Interviewer: What is the target?

Designer: A flavodoxin-like domain-containing protein, possibly just one domain of it. The site combines loops and short stretches of strand with a hydrophobic helix. All structures and binding changes here are computed predictions, unconfirmed by measurement.

Interviewer: The target sequence is MKALIIYDSKFGNTEKIARAISEAVTPLGEVKILRASQANPSELASIDFLIVGSPTHGGRPTRATKEFLKKIPANALKNVGVTSFDTRFSAKDKGVGIRILLRIFGYAAGRITNSLEGKGGYLAAEPEGFIVEDSEGPPKKGELERAATWAKGILKSKKSA

The starting design, a 66-residue minibinder, is PLFSERLTREEAEELREEYLADFERAFREKRRRFLASGGSPAELRALRAEFEAALRALIEMLRREN

This is the structural model for those sequences.
Amino acid sequence: MKALIIYDSKFGNTEKIARAISEAVTPLGEVKILRASQANPSELASIDFLIVGSPTHGGRPTRATKEFLKKIPANALKNVGVTSFDTRFSAKDKGVGIRILLRIFGYAAGRITNSLEGKGGYLAAEPEGFIVEDSEGPPKKGELERAATWAKGILKSKKSA
Amino acid sequence: PLFSERLTREEAEELREEYLADFERAFREKRRRFLASGGSPAELRALRAEFEAALRALIEMLRREN
């Protein structure tokens, strides 16, 4: 089993989540973790899983994440289990306008996963979001553990297929 | 919610342009589906008002993040 974790992180929050995921799945196989800006499409060769993480910028991944996704050749992810995650602030606003914006724009993770499936990947787990307290963090208490649990579930789902 | 960190001015400007384009596209698609299901002019006006309220909320949110 070979997993590739691609992330972008400006203030360290998404990196902490990505590293928690990497550490959680390292006992289960070969794991490589790279920043989106440093990843070449050649890294996609012979992987079983691809996990892409990004901060959410108004429901969107970062520019570096978008550029990585664009570089993935058509059908390059055939037979690859894909999923994604983002970091996000807690949802405290329940106004009608915000709910409409969330419906229209969604979160970065959903957009990332749609892009990965469009490149041939099969969904290995539902995209997930992890709560951060502020721009410079930290991730909310318990979120690193939740990320570890989520990540282990990804690899178990392939064995079931 | 839609954010996890503060944005640079360039990032905010790019996001604003993307939002306006997506808003127009989403409204166009929802209007098409609504009319295809037999929606009335009154229902279309309500849909437009809903999108305008969301646009005002978006603009306000972008001001708070800058």
């Amino acid at each position: 089993m070979k997993a590739l974790i691609i992330y972008d992180s400006k203030f360290g929050n998404t990196e902490k989540i990505a590293r928690a995921i990497s550490e959680a799945v390292t006992p289960l196989g070969e794991v490589k973790i790279l920043r989106a800006s440093q990843a070449n499409p050649s890294e996609l060769a012979s992987i079983d899983f691809l996990i892409v993480g990004s901060p959410t910028h108004g429901g969107r991944p970062t520019r570096a994440t978008k550029e990585f996704l664009k570089k993935i050749p058509a059908n390059a992810l055939k037979n690859v289990g894909v999923t994604s995650f983002d970091t996000r602030f807690s949802a405290k606003d329940k106004g009608v306008g915000i709910r409409i914006l969330l419906r229209i724009f969604g979160y970065a993770a959903g957009r990332i996963t749609n892009s990965l499936e469009g490149k041939g990947g099969y969904l290995a787990a539902e995209p997930e979001g992890f709560i951060v307290e502020d721009s410079e963090g930290p991730p909310k208490k318990g979120e690193l553990e939740r990320a570890a649990t989520w990540a282990k579930g990804i690899l178990k789902s392939k064995k079931s297929a | 919610p839609l954010f996890s960190e503060r944005l640079t001015r360039e990032e905010a400007e790019e996001l604003r342009e993307e939002y306006l384009a997506d808003f127009e596209r989403a409204f166009r698609e929802k209007r098409r589906r609504f009319l295809a299901s037999g929606g009335s002019p009154a229902e279309l006006r309500a849909l437009r008002a809903e999108f305008e309220a969301a646009l005002r909320a978006l603009i306000e949110m972008l001001r708070r993040e800058n």

How does it sit?

Designer: It has a leading loop and two helices, but no reliable placement on the target. It is our first template, the best design so far, against which a trial is compared.

Interviewer: How does the binder replacement pair Leu2Pro + Arg6Ile change binding?

Designer: It erodes predicted binding. Both are in the leading loop, which gains a rigid proline and loses a charge. Neither version docks convincingly, so contacts offer no explanation.

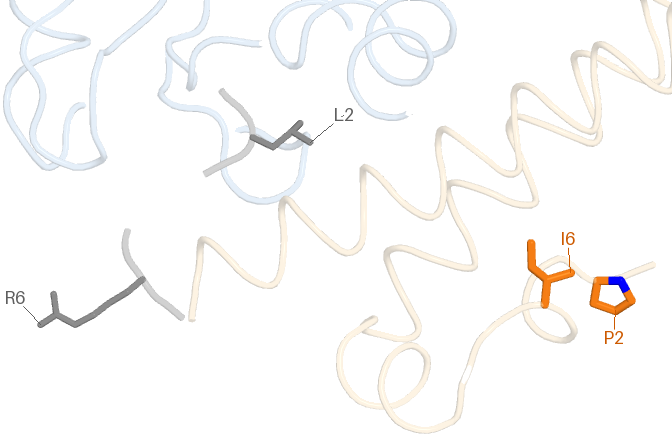
Leu2Pro + Arg6Ile, with the old binder overlaid on the new pose, old side chains gray and new ones orange; target residues, blue in close-ups, are too distant to appear. In every panel, a dashed line is a polar contact in that particular model; the text counts only contacts that most of the models share.

Interviewer: Would Asp22Arg be worth keeping?

Designer: No, predicted binding declines. It reverses a charge on the first helix. The target may prefer an acid there, but the placement is too uncertain to say.

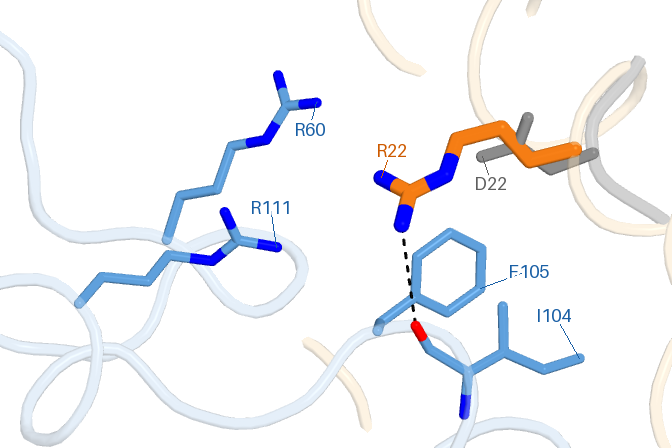
Asp22Arg, with the old binder overlaid on the new pose, near target Arg60, Ile104, Phe105 and Arg111.

Interviewer: Verdict on Glu5Ala + Lys30Phe?

Designer: Detrimental, as modelled. The loop loses an acid and the first helix trades a base for an aromatic ring. Docking stays unresolved, and neither change can be singled out.

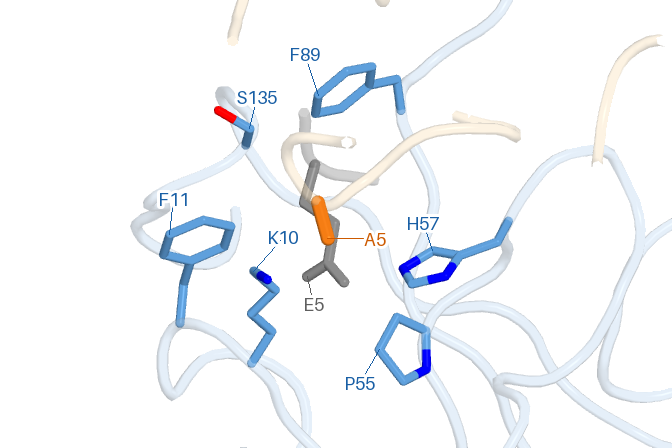
Glu5Ala near target Phe11, Pro55, His57 and Ser135.

Interviewer: Does the Ala26Gly variant lose affinity?

Designer: No, predicted affinity is about preserved. Removing this methyl group from the first helix leaves the binder unplaced, and the template keeps alanine.

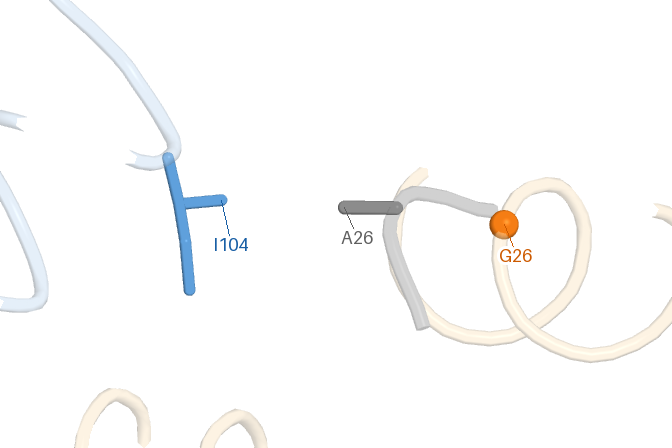
Ala26Gly near target Ile104.

Interviewer: Can you tell me whether Glu5Lys damages the interface?

Designer: Yes, predicted binding suffers. This loop position turns from negative to positive, though no trustworthy contacts show why that matters.

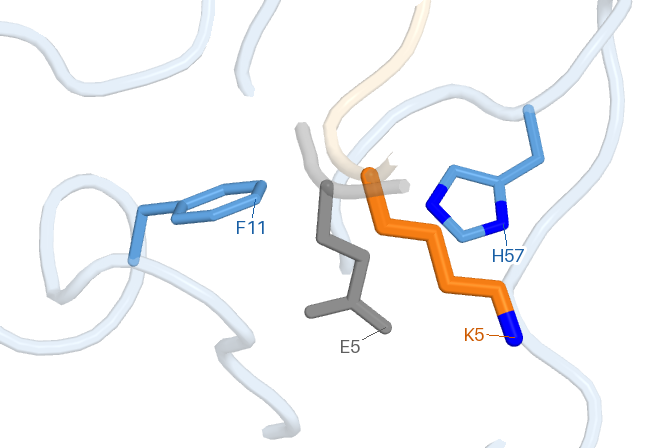
Glu5Lys, with the old binder overlaid on the new pose, near target Phe11 and His57.

Interviewer: What's Leu2Pro alone likely to do?

Designer: Diminish binding, the prediction says. Proline removes both leucine's hydrophobic reach and a backbone hydrogen-bond donor. With no settled pose, either loss could be responsible.

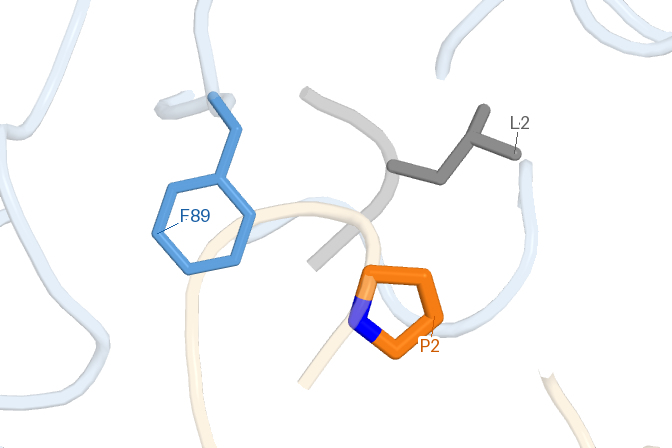
Leu2Pro, with the old binder overlaid on the new pose, near target Phe89.

Interviewer: Briefly, what does Ser4Ala + Glu11Lys do?

Designer: It weakens modelled binding. A loop hydroxyl disappears and a charge flips on the first helix. The binder still finds no definite position, so the cause is open.

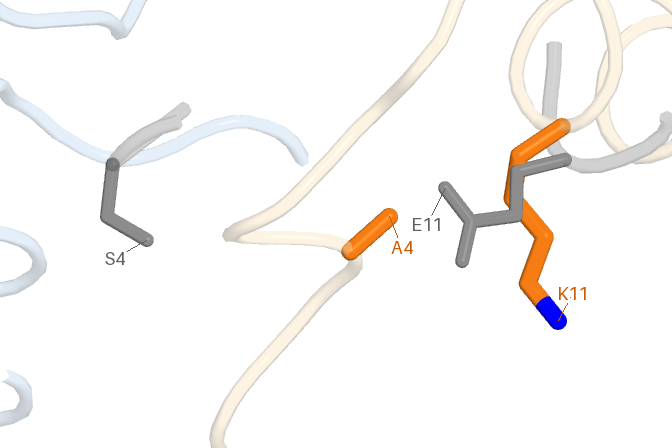
Ser4Ala + Glu11Lys, with the old binder overlaid on the new pose and no target residue near enough to draw.

Interviewer: Is Pro1Met + Ser4Pro worth adopting?

Designer: No, computed binding falls. The pair effectively moves a proline further into the loop, at the expense of serine's hydrogen-bonding groups. There are no dependable contacts to apportion the loss.

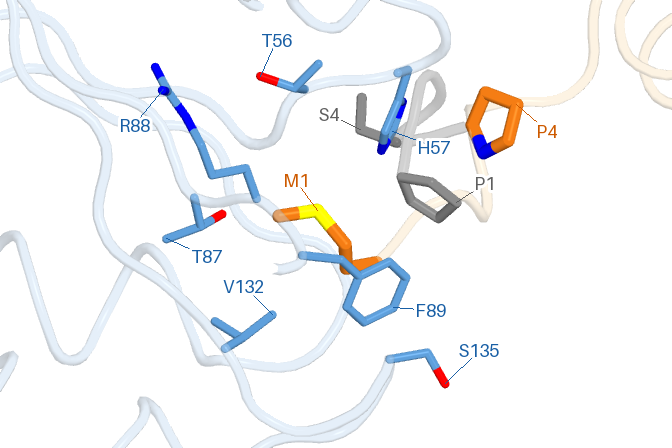
Pro1Met + Ser4Pro, with the old binder overlaid on the new pose, near target Thr56, His57, Thr87, Arg88 and Phe89.

Interviewer: Your verdict on Arg6Pro?

Designer: Predicted to be detrimental. It removes a positive charge and constrains the loop's backbone. The docking is again too doubtful to supply a reason.

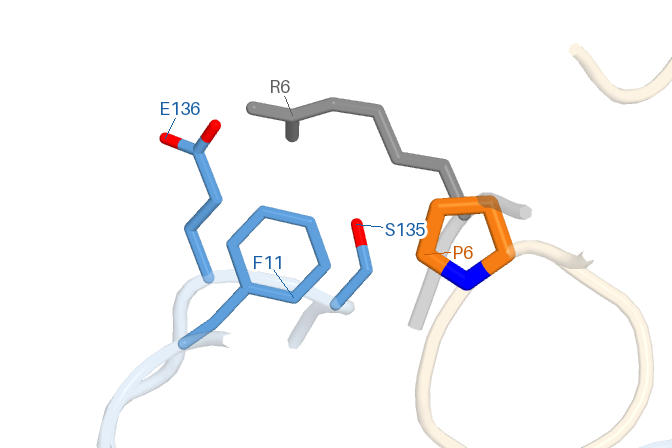
Arg6Pro near target Phe11, Ser135 and Glu136.

Interviewer: Does Leu2Tyr + Glu18Arg cost affinity?

Designer: Yes, predicted affinity drops. The loop gets a bulkier side chain and the first helix a reversed charge, with no clear pose to separate their effects. The starting design remains the template.

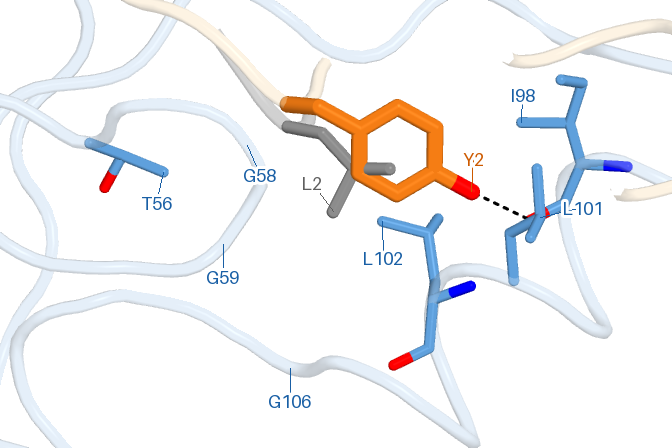
Leu2Tyr near target Gly58, Gly59, Ile98, Leu101 and Leu102.

Interviewer: Does Tyr19Met + Leu58Met harm the interface?

Designer: No, it is expected to benefit binding, and it becomes the template. The binder now has a credible pose. Met19, on the first helix, rests against target Gly58 and Phe105, while Met58, on the second, just grazes target Leu101 and Phe105. Flexible, nonpolar methionines may fit around that ring better than their predecessors, but neither is tested alone.

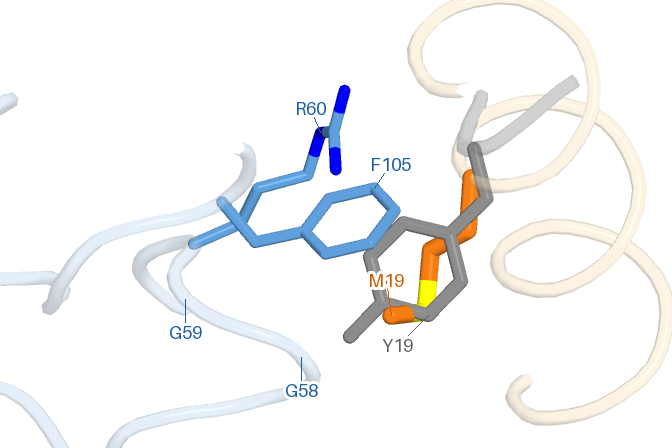
Tyr19Met near target Gly58, Gly59, Arg60 and Phe105.

Interviewer: What's the likely effect of Ser4Tyr?

Designer: It greatly diminishes predicted binding. In the template, Ser4 hydrogen-bonds to the backbone of target Thr56 and Thr87 and nestles against Thr87 and Arg88. With tyrosine, the whole pose becomes uncertain. I infer that this spot needs a small hydrogen-bonding side chain, which also fits the earlier paired losses with alanine and proline.

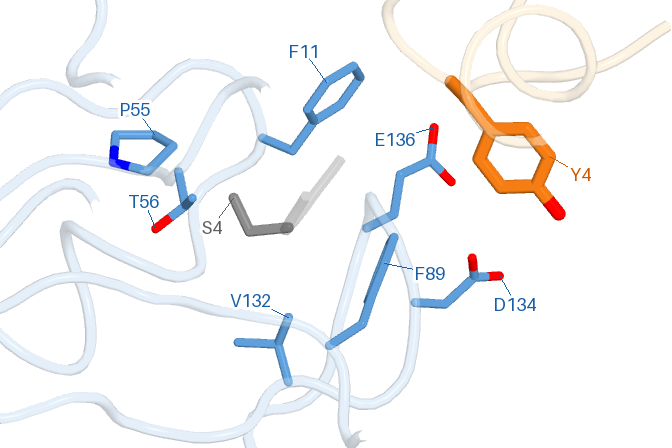
Ser4Tyr, with the variant overlaid on the earlier pose, near target Phe11, Pro55, Thr56 and Phe89.

Interviewer: How does Leu55Ala change binding?

Designer: It leaves predicted binding about as is. Leu55, on the second helix, touches target Phe105, whereas alanine makes no lasting contact. Binder Glu50 and Ala54 gain target Ile100, and Ala57 gains Gly97, while binder Pro1 loses Ile98 and Phe51 loses Ile100. These shifts may cancel out. The template keeps leucine.

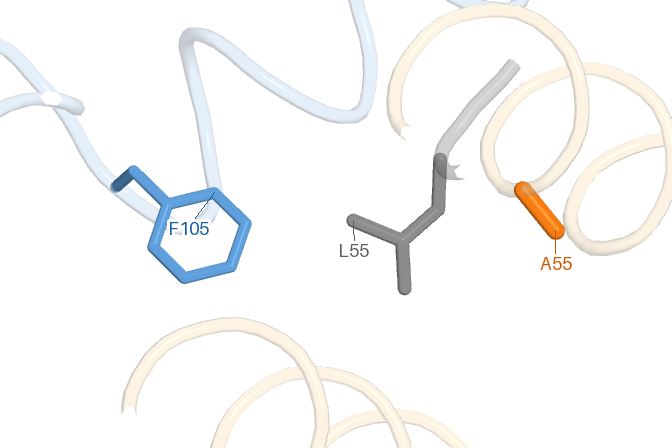
Leu55Ala near target Phe105.

Interviewer: If Glu5Gln were adopted, would it be worth keeping?

Designer: No, modelled binding declines. Glu5 lies against target Phe11, Pro55, His57 and Ser135, and hydrogen-bonds to His57. Glutamine is nearly the same size, yet the binder loses its defined placement. That suggests the carboxylate itself matters, consistent with the results for lysine and, in a pair, alanine.

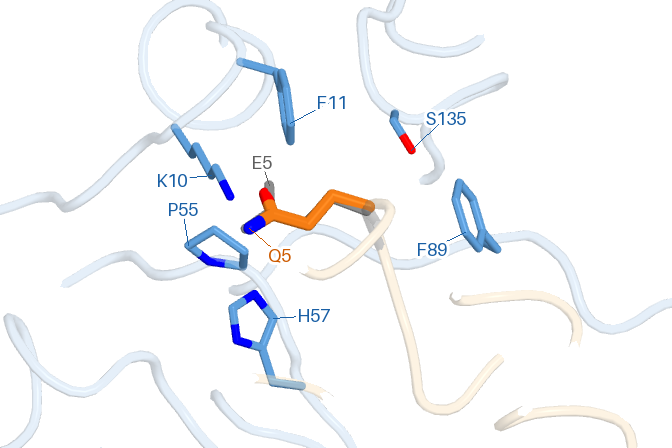
Glu5Gln near target Phe11, Pro55, His57 and Ser135.

Interviewer: Verdict on Pro1Trp?

Designer: Detrimental in the prediction. Pro1 touches target Ala91, Ile98 and Leu102. Tryptophan keeps the first two, gives up Leu102, and adds packing and a backbone hydrogen bond with Phe89. Elsewhere, binder Glu50 and Ala54 gain target Ile100, Phe51 loses it, and Met58 settles against Leu101. These contacts don't readily explain the decline.

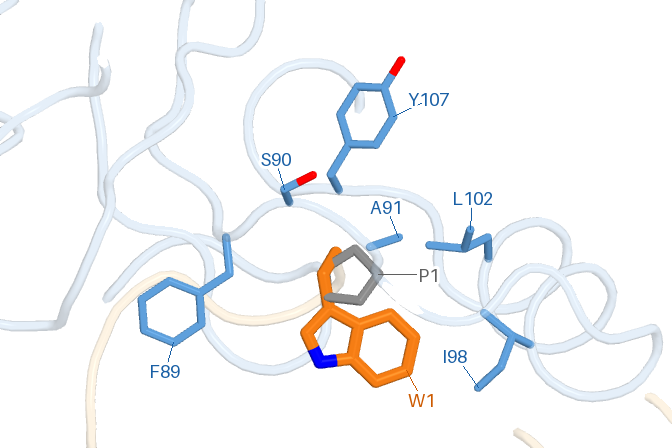
Pro1Trp near target Phe89, Ala91, Ile98 and Leu102.

Interviewer: Does the Glu50Asp variant lose affinity?

Designer: No, it gains a great deal of predicted affinity and becomes the template. Glu50, on the second helix, only brushes target Val96, while aspartate sits against it. Binder Ala54 gains target Ile100 and Met58 firms up against Leu101, though Pro1 loses Ile98. The shorter acid may let the helices fit more snugly. However, the Ala54 and Met58 gains also appear with Pro1Trp, so they can't be the whole explanation.

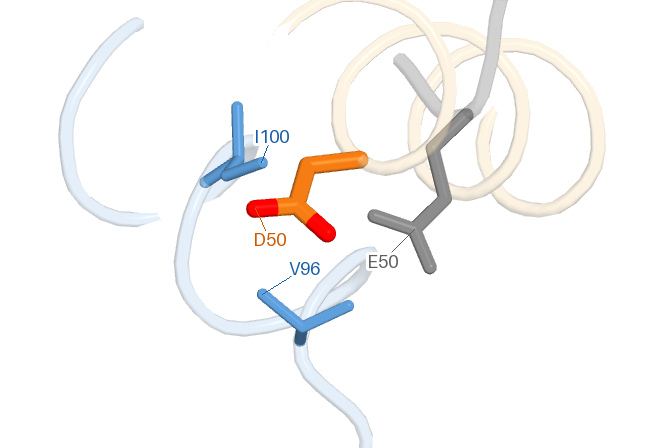
Glu50Asp near target Val96 and Ile100.

Interviewer: Could you say whether Leu7Val damages the interface?

Designer: No, it is predicted to help, and it is carried forward. Both side chains touch target His57, so the contacts don't account for the gain. The shorter, beta-branched valine might steady the loop.

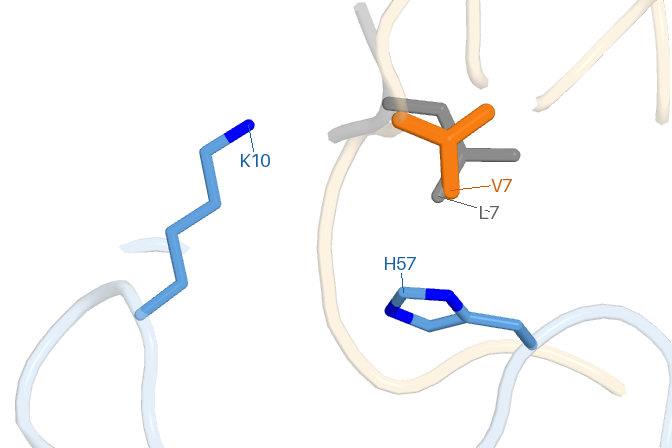
Leu7Val near target Lys10 and His57.

Interviewer: Which design is best overall?

Designer: The one carrying Leu7Val + Tyr19Met + Glu50Asp + Leu58Met. It has a confidently modelled interface and far better predicted binding than the start. Its sequence is PLFSERVTREEAEELREEMLADFERAFREKRRRFLASGGSPAELRALRADFEAALRAMIEMLRREN

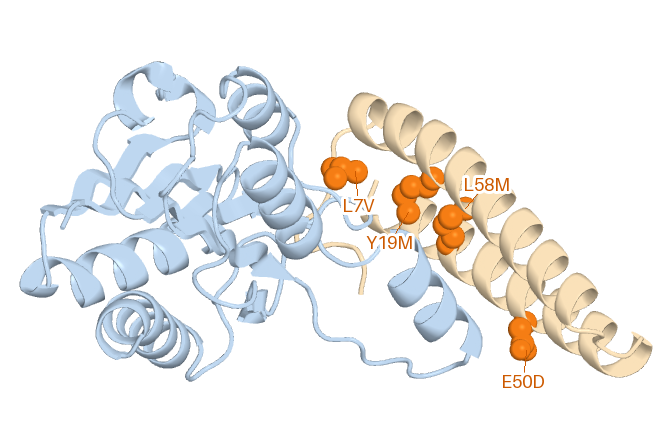
The final complex, with the target pale blue, the binder pale orange and side chains that differ from the start as orange spheres.

Interviewer: What does this target want from a binder?

Designer: The predictions favor an extended loop rich in hydrogen bonds. Binder Leu2 bonds through its backbone to target Gly58 and Gly59 and contacts Leu101, Leu102 and Phe105, while Phe3 makes a backbone bond to target Phe89. Position 4 suits a small hydroxyl side chain beside target Thr56 and Thr87, and positions 5 and 7 suit glutamate and valine beside His57.

They also favor nonpolar cover for the target's hydrophobic helix. Binder Met19, Phe23, Ala26, Phe51, Ala54 and Met58 together cover target Ile100, Leu101, Ile104 and Phe105, with a short aspartate at position 50 beside Val96.

Complementary charges complete the modelled interface. Binder Arg6 pairs with target Glu136, Glu14 with target Arg63, and Glu18 and Asp22 with target Arg60, which may explain why replacements at 6, 18 and 22 fare poorly.

The predictions weigh against proline at 2 or 6, large aromatic rings at 1 or 4, removing the acid at 5, and placing positive charge opposite target Arg60.